# A nanobody against a DUF6503 family protein

The target, a DUF6503 family protein from Bacteroidota: MMQKLLDPGLNYEYLGEASFNEREYHTIKITFNQIGDKPTDIYQIYLNKETLLVDRFLFTVADKGVMDTPLLMEIKYEEIEGKLIPSHRRYKKSSWDANVIDAPWIEVKWSDIRFNNDLTIEDLEKSQ

The starting binder, a 119-residue nanobody: EVQLVESGGGLVQPGGSLRLSCAASGRTSGINPMGWFRQAPGQEREFVALILWNGGITDYSDSAKGRFTISRDNAKNTVYLQMNSLKPEDTGVYFCAALDILDIFTVYWGQGTQVTVSS

Structure prediction before any mutation:
């Protein structure tokens, strides 16, 4: 469970539609209410219009200064007992337009992932 | 865990109307968006409509625009699909779906409710 998504004052902003690899998405920005002067994380999720899946999203790691160049997470789902569960994840550096760098993906085990600013690039890289 | 229960399906003549409901229960605090999909026999499930709980952002498939309206009762964690001017091609099983942001983007589906548009 991502602790940042449990914080009161989540803000949702619709950014419009996007298209990747012949798939159509709704783009939704998720931000947090500012508490004090600490920077807060930004998530930009891509909601697949045909499936309602978030099979990709951009995120920052504000506690580690990763704000200008987000990470792109890709998610694979598996169907279990009438629901789709995000079972496999991978990430790497990206632009806010989801243009990833030319580097290998870092695979993330389900149990190791955290979406809030408790994750670091080092922690994610070590999980491979 | 989140459970979704649809209701309101039935048999209706062309040109008629139906109102579908989907009640979400369990841990609903991270559910956003919610939406409707449909599936005719032998076809893949297709998008109909979605709604974001935070202020009236809605989207519709081309076939639903102008005829269907999605709405939400925030206090009841229930979404509705008002379907007007129904056509035989609207026949199918209508599924409610919900994205659980707090369960790392798990998608929940209801069991479906049958809509049949026939003379």
């Amino acid at each position: 469970m991502m602790q940042k998504l449990l914080d009161p004052g989540l803000n949702y902003e619709y950014l419009g539609e996007a298209s990747f690899n012949e798939r159509e998405y709704h783009t939704i920005k998720i931000t947090f209410n500012q508490i004090g002067d600490k920077p807060t994380d930004i998530y930009q999720i891509y909601l697949n219009k045909e499936t309602l899946l978030v099979d990709r999203f951009l995120f920052t790691v504000a506690d580690k200064g990763v704000m200008d160049t987000p990470l792109l997470m890709e998610i694979k789902y598996e169907e279990i007992e009438g629901k789709l569960i995000p079972s496999h994840r991978r990430y790497k550096k990206s632009s806010w337009d989801a243009n990833v760098i030319d580097a290998p993906w870092i695979e993330v085990k389900w149990s190791d992932i955290r979406f809030n600013n408790d994750l670091t690039i080092e922690d994610l890289e070590k999980s491979q | 865990e989140v459970q979704l229960v649809e209701s309101g399906g039935g048999l209706v003549q062309p040109g008629g109307s139906l109102r579908l409901s989907c009640a979400a229960s369990g841990r609903t605090s991270g559910i956003n968006p919610m939406g409707w999909f449909r599936q005719a026999p032998g076809q893949e499930r297709e998008f109909v409509a979605l709604i974001l709980w935070n202020g009236g952002i809605t989207d519709y498939s081309d076939s639903a625009k102008g005829r269907f309206t999605i709405s939400r009762d925030n206090a009841k964690n229930t979404v509705y699909l008002q379907m007007n001017s129904l056509k035989p091609e609207d026949t199918g099983v209508y599924f409610c779906a919900a994205l659980d942001i707090l369960d790392i983007f798990t998608v929940y589906w209801g069991q479906g409710t049958q809509v049949t548009v026939s003379s």

The site lies largely on the target's strands, which present Tyr12, Tyr14, His26, Ile28, Ile45, Leu47 and Phe57, and on a loop spanning Lys49 to Val54. The nanobody meets it with its three binding loops, CDR1 to CDR3, and part of its framework. Numbering is sequential along each chain, with no antibody scheme applied.

All structures and binding effects here come from computation, and none is measured. Each candidate is made from the template, the best design so far, and compared with it.

## CDR3 and the target loop

Problem: What do the CDR3 replacements D103N and V107R do to the starting design?

Solution: They are predicted to stabilize the complex, and this candidate becomes the template. Like the valine, Arg107 lies against target Leu52 and Leu53, but as the pose shifts, a backbone hydrogen bond with target Leu84 gives way to one with the backbone of Thr51. Binder position 103 loses its charge and has no lasting contact before or after. Neither replacement can be credited alone.

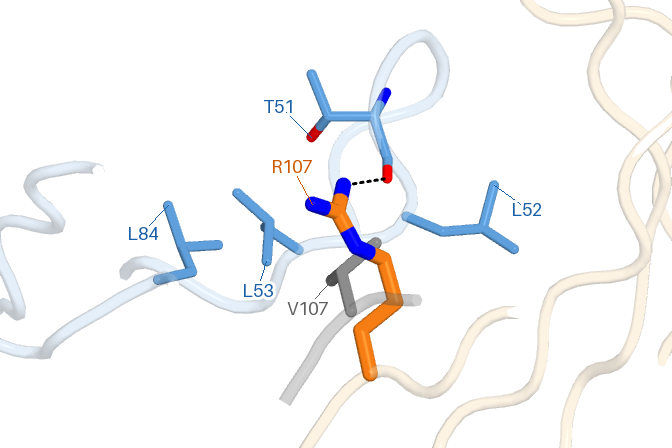
V107R near target Thr51, Leu52, Leu53 and Leu84, with the old side chain gray, the new one orange and target residues blue. Here and below, any dashes link polar atoms that lie close in one sampled model; the discussion ignores those that don't recur across predictions.

## CDR2 against the strands

Problem: How does L52T, in CDR2, fare?

Solution: Predicted affinity decreases sharply. The binder's Leu52 rests on target Tyr14 and Ile28, and the shorter, more polar threonine probably covers them poorly. The candidate has no reliable modelled pose, so its contacts are unknown.

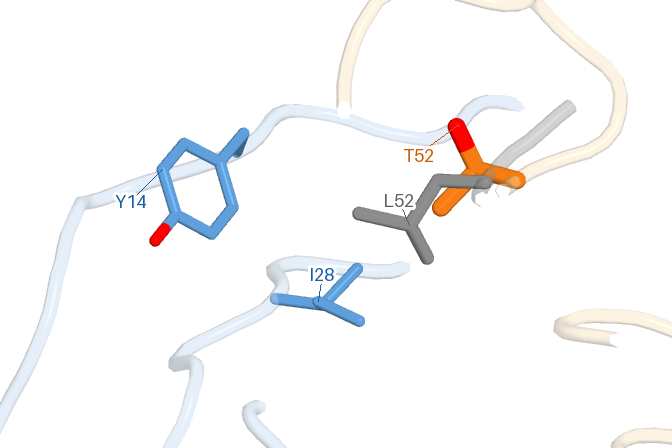
L52T laid onto the template's pose, beside target Tyr14 and Ile28.

Problem: What about L52K at the same position?

Solution: This replacement is predicted to destabilize the complex greatly, again leaving the pose uncertain. Lysine has length but would bring a charge to target Tyr14 and Ile28. Both results suggest that this patch prefers a nonpolar partner, and leucine stays.

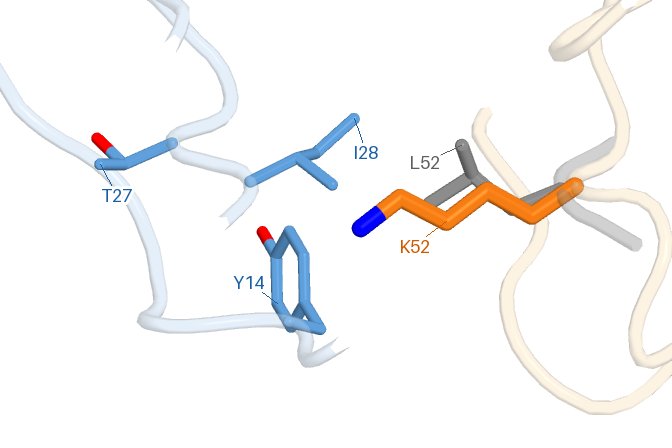
L52K laid onto the template's pose, beside target Tyr14, Thr27 and Ile28.

## The CDR3 contact surface and the CDR1 edge

Problem: What follows from F105R in CDR3?

Solution: Predicted affinity decreases. Binder Phe105 sits among target Tyr43, Ile45, Val54 and Phe57, a hydrophobic cluster that offers a charge little compensation. Arginine instead lies against target Pro86 and Phe115. Binder Ile104 moves onto target Phe57, apparently without making up the loss.

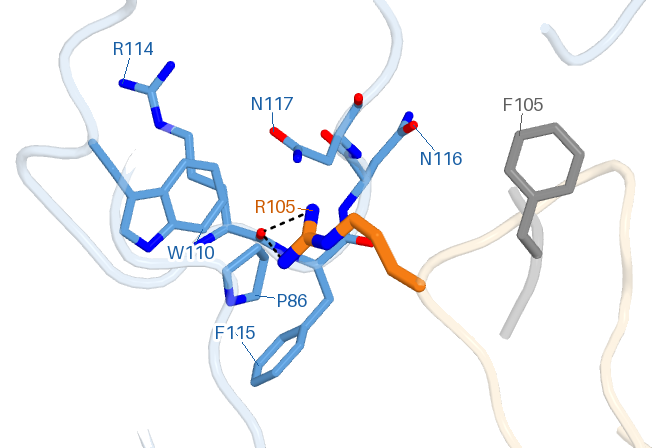
F105R with the old binder laid onto the new pose, near target Pro86, Trp110 and Phe115.

Problem: What happens when R27N, in CDR1, accompanies F105R?

Solution: The pair is predicted to destabilize the complex. Asn27 loses the arginine's glancing contact with target Gln3. Arg105 again leaves the cluster, this time for target Pro86 and Asn117, close to the like charge of Arg89. Binder Leu99 also loses target Val54. The effect of R27N itself is unresolved.

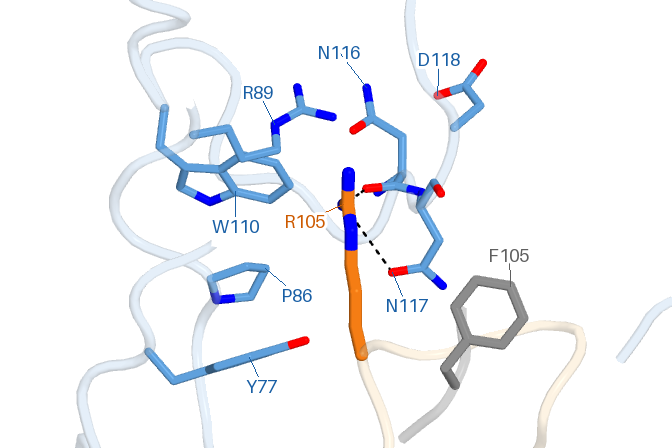
F105R with the old binder laid onto the new pose, near target Pro86, Arg89 and Asn117.

Problem: How does R27G behave on its own?

Solution: Predicted affinity decreases. The light touch on target Gln3 disappears, the pose moves, and binder Asn32 leaves target Tyr12 as binder Trp53 reaches it. Glycine may loosen CDR1, since so faint a contact seems insufficient to explain the result.

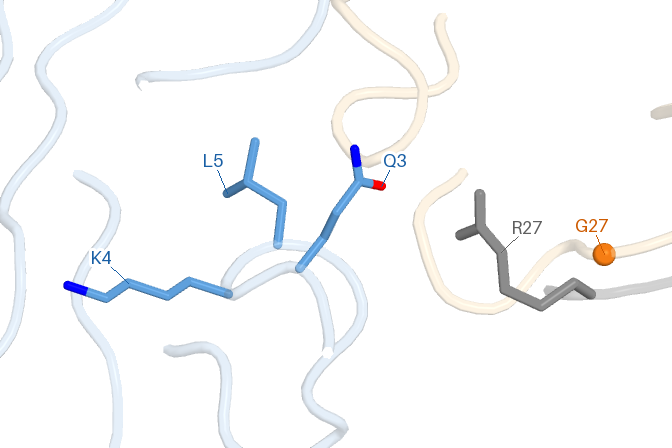
R27G near target Gln3, Lys4 and Leu5.

Problem: And what does an aromatic ring do there, in R27Y?

Solution: It is predicted to destabilize the complex, so the template keeps Arg27. Tyrosine finds no lasting partner, and binder Leu102 parts from target Pro8. These contacts do not clearly explain the preference for arginine.

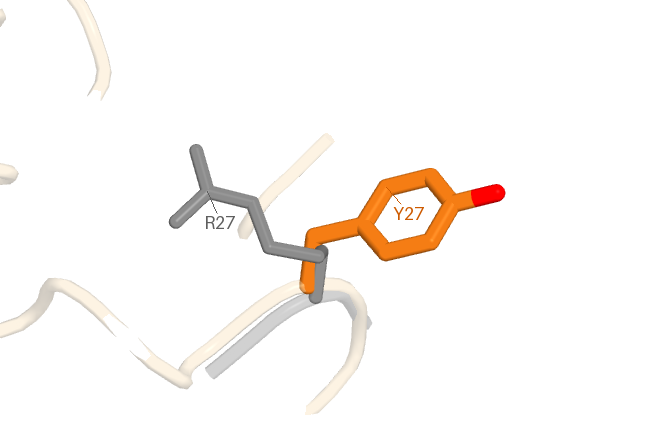
R27Y with the old binder laid onto the new pose and no target residue near enough to draw.

Problem: What comes of pairing I104A with F105Y?

Solution: A large decrease in predicted affinity follows. Binder position 104 has no stable contact in either form. Tyr105 keeps target Phe57 and reaches Ile75, but loses Tyr43, Ile45 and Val54. Its hydroxyl may be hard to bury, or alanine may reshape the loop; this candidate cannot separate the two.

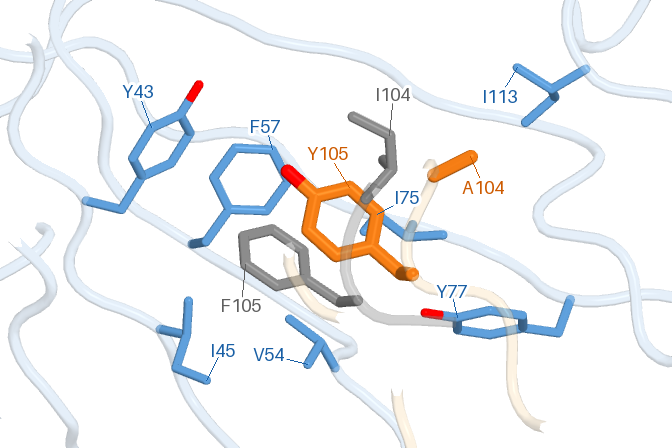
F105Y and I104A with target Tyr43, Ile45, Val54, Phe57 and Ile75.

Problem: How does the aliphatic replacement F105L compare?

Solution: It is predicted to destabilize the complex. Leu105 leaves the cluster for target Tyr77, while binder Ile104 moves onto target Val54. Hydrophobicity alone seems insufficient, and the size and flat shape of the phenyl ring probably matter.

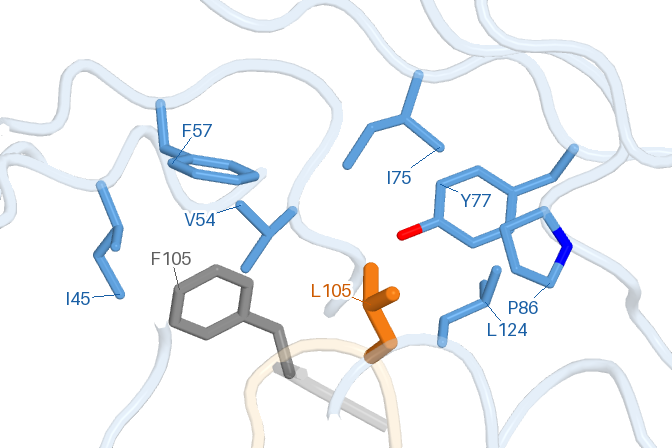
F105L with target Ile45, Val54, Phe57 and Tyr77.

Problem: What does L99W do, earlier in CDR3?

Solution: Predicted affinity decreases. Tryptophan retains the leucine's contacts with target Leu47 and Val54 and adds Ile45. However, binder Phe105 gives up target Ile45 and Val54 for Ile75, Tyr77 and Pro86. The larger side chain appears to crowd its neighbor out of place.

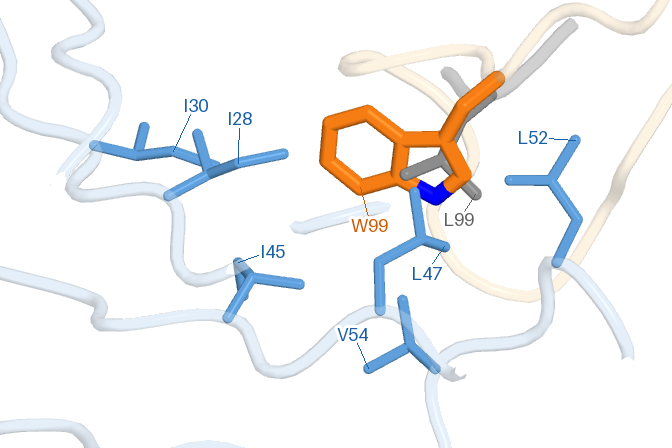
L99W with target Ile45, Leu47 and Val54.

Problem: What is the effect of S29D in CDR1 together with F105G?

Solution: The combination is predicted to destabilize the complex. Asp29 loses the serine's faint contact with target Leu6. Gly105, with no side chain to fill the cluster, only brushes target Tyr77, Leu84 and Pro86. The missing ring is a plausible cause, though S29D may contribute.

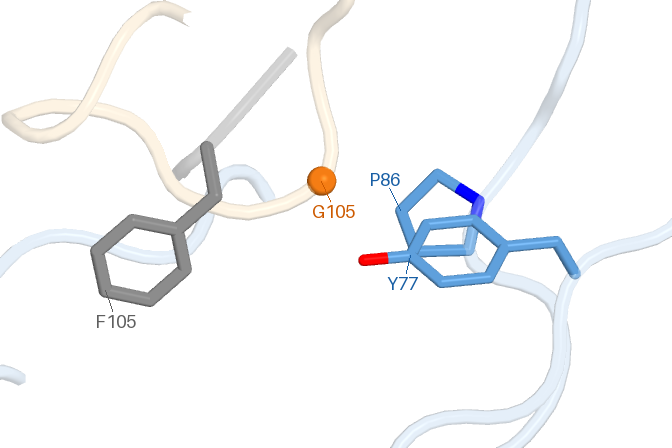
F105G with the old binder laid onto the new pose, near target Tyr77 and Pro86.

Problem: How does F105L fare alongside R107G?

Solution: Predicted affinity decreases steeply. Leu105 meets target Ile75 instead of the cluster, and Gly107 loses both the hydrogen bond to target Thr51 and the packing against its neighbors Leu52 and Leu53. The drop exceeds that of F105L alone, suggesting that Arg107 helps hold this loop, at least in this background.

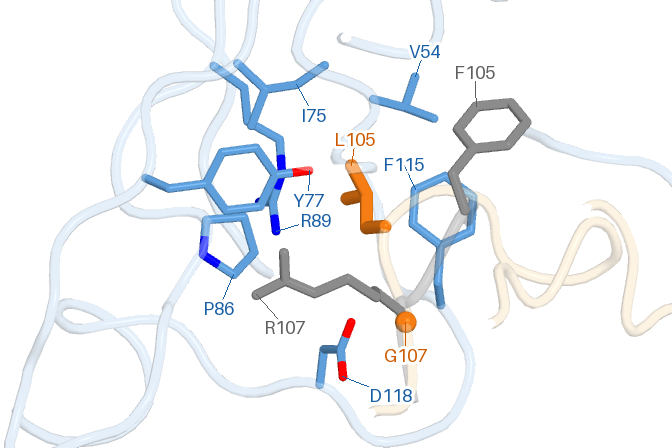
F105L and R107G with target Val54, Ile75, Tyr77 and Pro86.

Problem: What results from I101V, also in CDR3?

Solution: Predicted affinity increases, making this candidate the template. Ile101 touches target Leu10, Tyr12 and Ile30, whereas valine keeps only Ile30 in a shifted pose. The contacts do not explain the gain, though a smaller side chain might let the loop settle. Binder Leu102 loses target Pro8 here too, so that loss need not signal a poorer design.

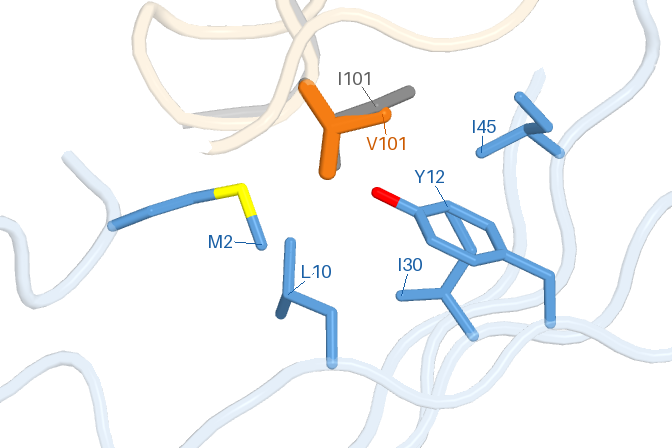
I101V with target Leu10, Tyr12 and Ile30.

## CDR2 and the neighboring loops

Problem: What does I57M do in CDR2?

Solution: It is predicted to stabilize the complex and is carried into the template. Met57 keeps the contact with target Tyr14 and extends to His26, plausibly because its long, flexible side chain fits against both rings. Elsewhere, binder Leu52 gains target Tyr12, and binder Ile104 gains target Leu119.

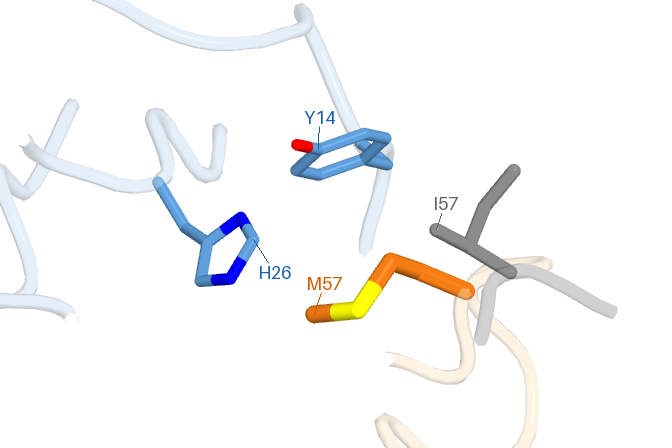
I57M with target Tyr14 and His26.

Problem: How does the nearby replacement G55F turn out?

Solution: Predicted affinity decreases. Gly55 only grazes target Tyr12 and Tyr14, while phenylalanine rests against Tyr12 and Glu13, and binder Asn54 also reaches target Tyr12. The added packing does not account for the outcome. Perhaps the loop needs a backbone shape that glycine adopts more easily.

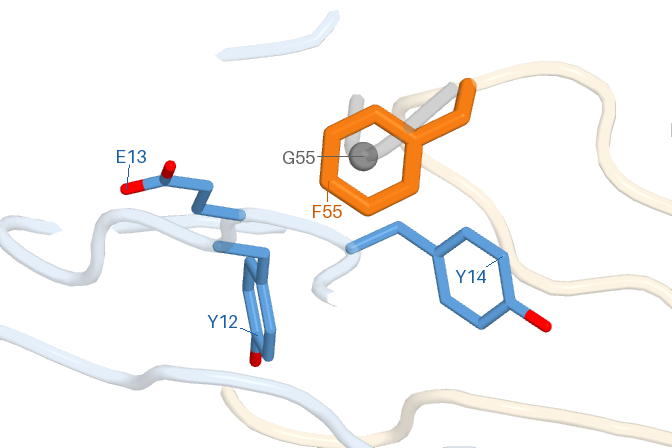
G55F with target Tyr12, Glu13 and Tyr14.

Problem: What happens with N32V in CDR1 and F105M in CDR3?

Solution: Together they are predicted to destabilize the complex. Binder position 32 touches target Tyr12 either way, but Met105 leaves the cluster for target Tyr77, Pro86 and Ile113. That echoes the other replacements of Phe105, although an effect of N32V cannot be excluded.

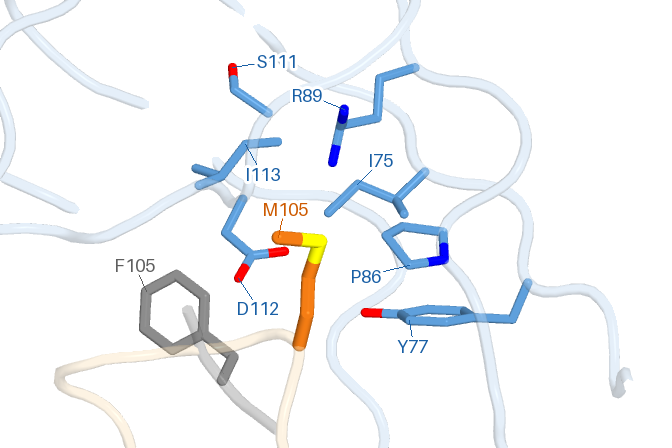
F105M with the old binder laid onto the new pose, near target Tyr77, Pro86 and Ile113.

Problem: What about L50K in CDR2 with V101N in CDR3?

Solution: Predicted affinity decreases greatly, and the candidate cannot be placed with confidence. In the template, binder Leu50 touches target Leu52, and binder Val101 now meets target Tyr12 and Ile30. Burying a charge and an amide at these largely nonpolar spots is probably costly, but their shares are unknown.

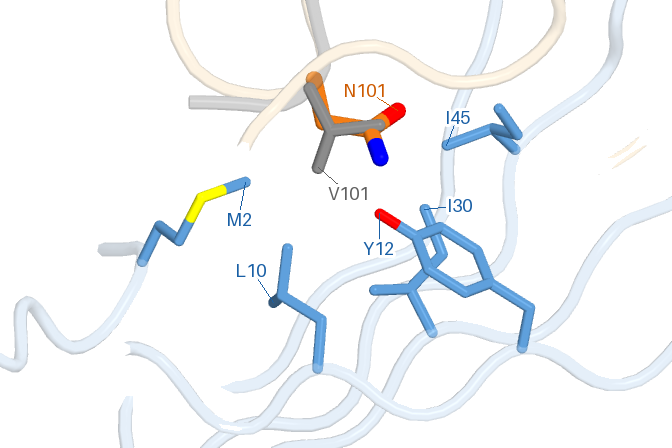
V101N laid onto the template's pose, near target Leu10, Tyr12 and Ile30.

Problem: How do the CDR2 replacements L52F and D59E act together?

Solution: This candidate is predicted to destabilize the complex. Phe52 keeps target Ile28 but trades Tyr12 and Tyr14 for His26 and Leu47. Glu59 still touches target His26, yet loses the aspartate's hydrogen bond and approaches the like charge of target Glu17. Binder Met57 loses its His26 contact as well. Either replacement could be responsible.

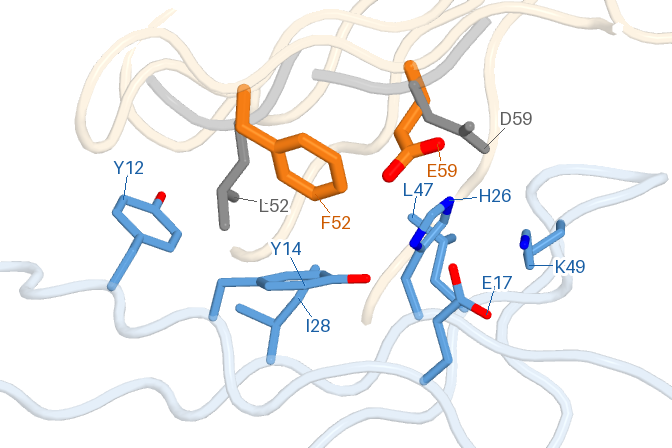
L52F and D59E with target Tyr12, Tyr14, Glu17, His26, Ile28 and Leu47.

## The whole interface

The best design overall carries I57M, I101V, D103N and V107R, and its predicted affinity increases greatly over the start.

Its sequence: EVQLVESGGGLVQPGGSLRLSCAASGRTSGINPMGWFRQAPGQEREFVALILWNGGMTDYSDSAKGRFTISRDNAKNTVYLQMNSLKPEDTGVYFCAALDVLNIFTRYWGQGTQVTVSS

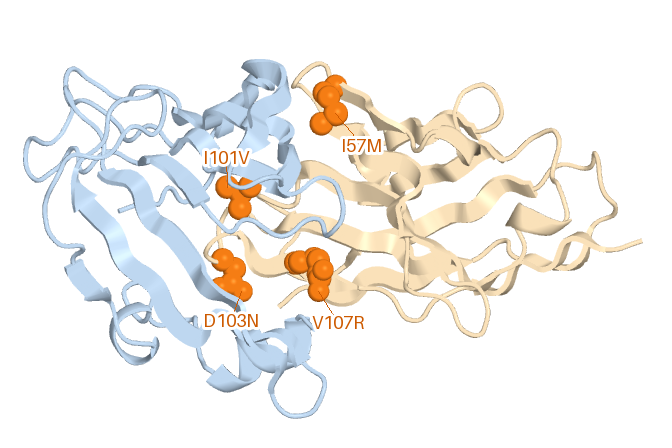
The final complex, with the target pale blue, the binder pale orange and side chains that differ from the start as orange spheres.

The predictions favor a mostly hydrophobic interface with closely fitted side chains. In CDR3, they favor phenylalanine at 105 against target Tyr43, Ile45, Val54 and Phe57, leucine at 99 against target Leu47 and Val54, and a compact valine at 101 against target Tyr12 and Ile30. Binder Arg107, introduced together with Asn103, combines packing on the target loop with a hydrogen bond to its backbone.

In CDR2, they favor leucine at 52 on target Tyr12, Tyr14 and Ile28, and a flexible methionine at 57 spanning target Tyr14 and His26. The best design also keeps binder Leu50 and the short Asp59, which hydrogen-bonds to target His26. Binder Arg27 and Gly55 are preferred to the alternatives tried, despite making little contact.

The predictions argue against polar or charged side chains on the hydrophobic patches, against replacing the binder's Phe105, and against bulky rings at binder positions 55 and 99, even where those rings add contacts.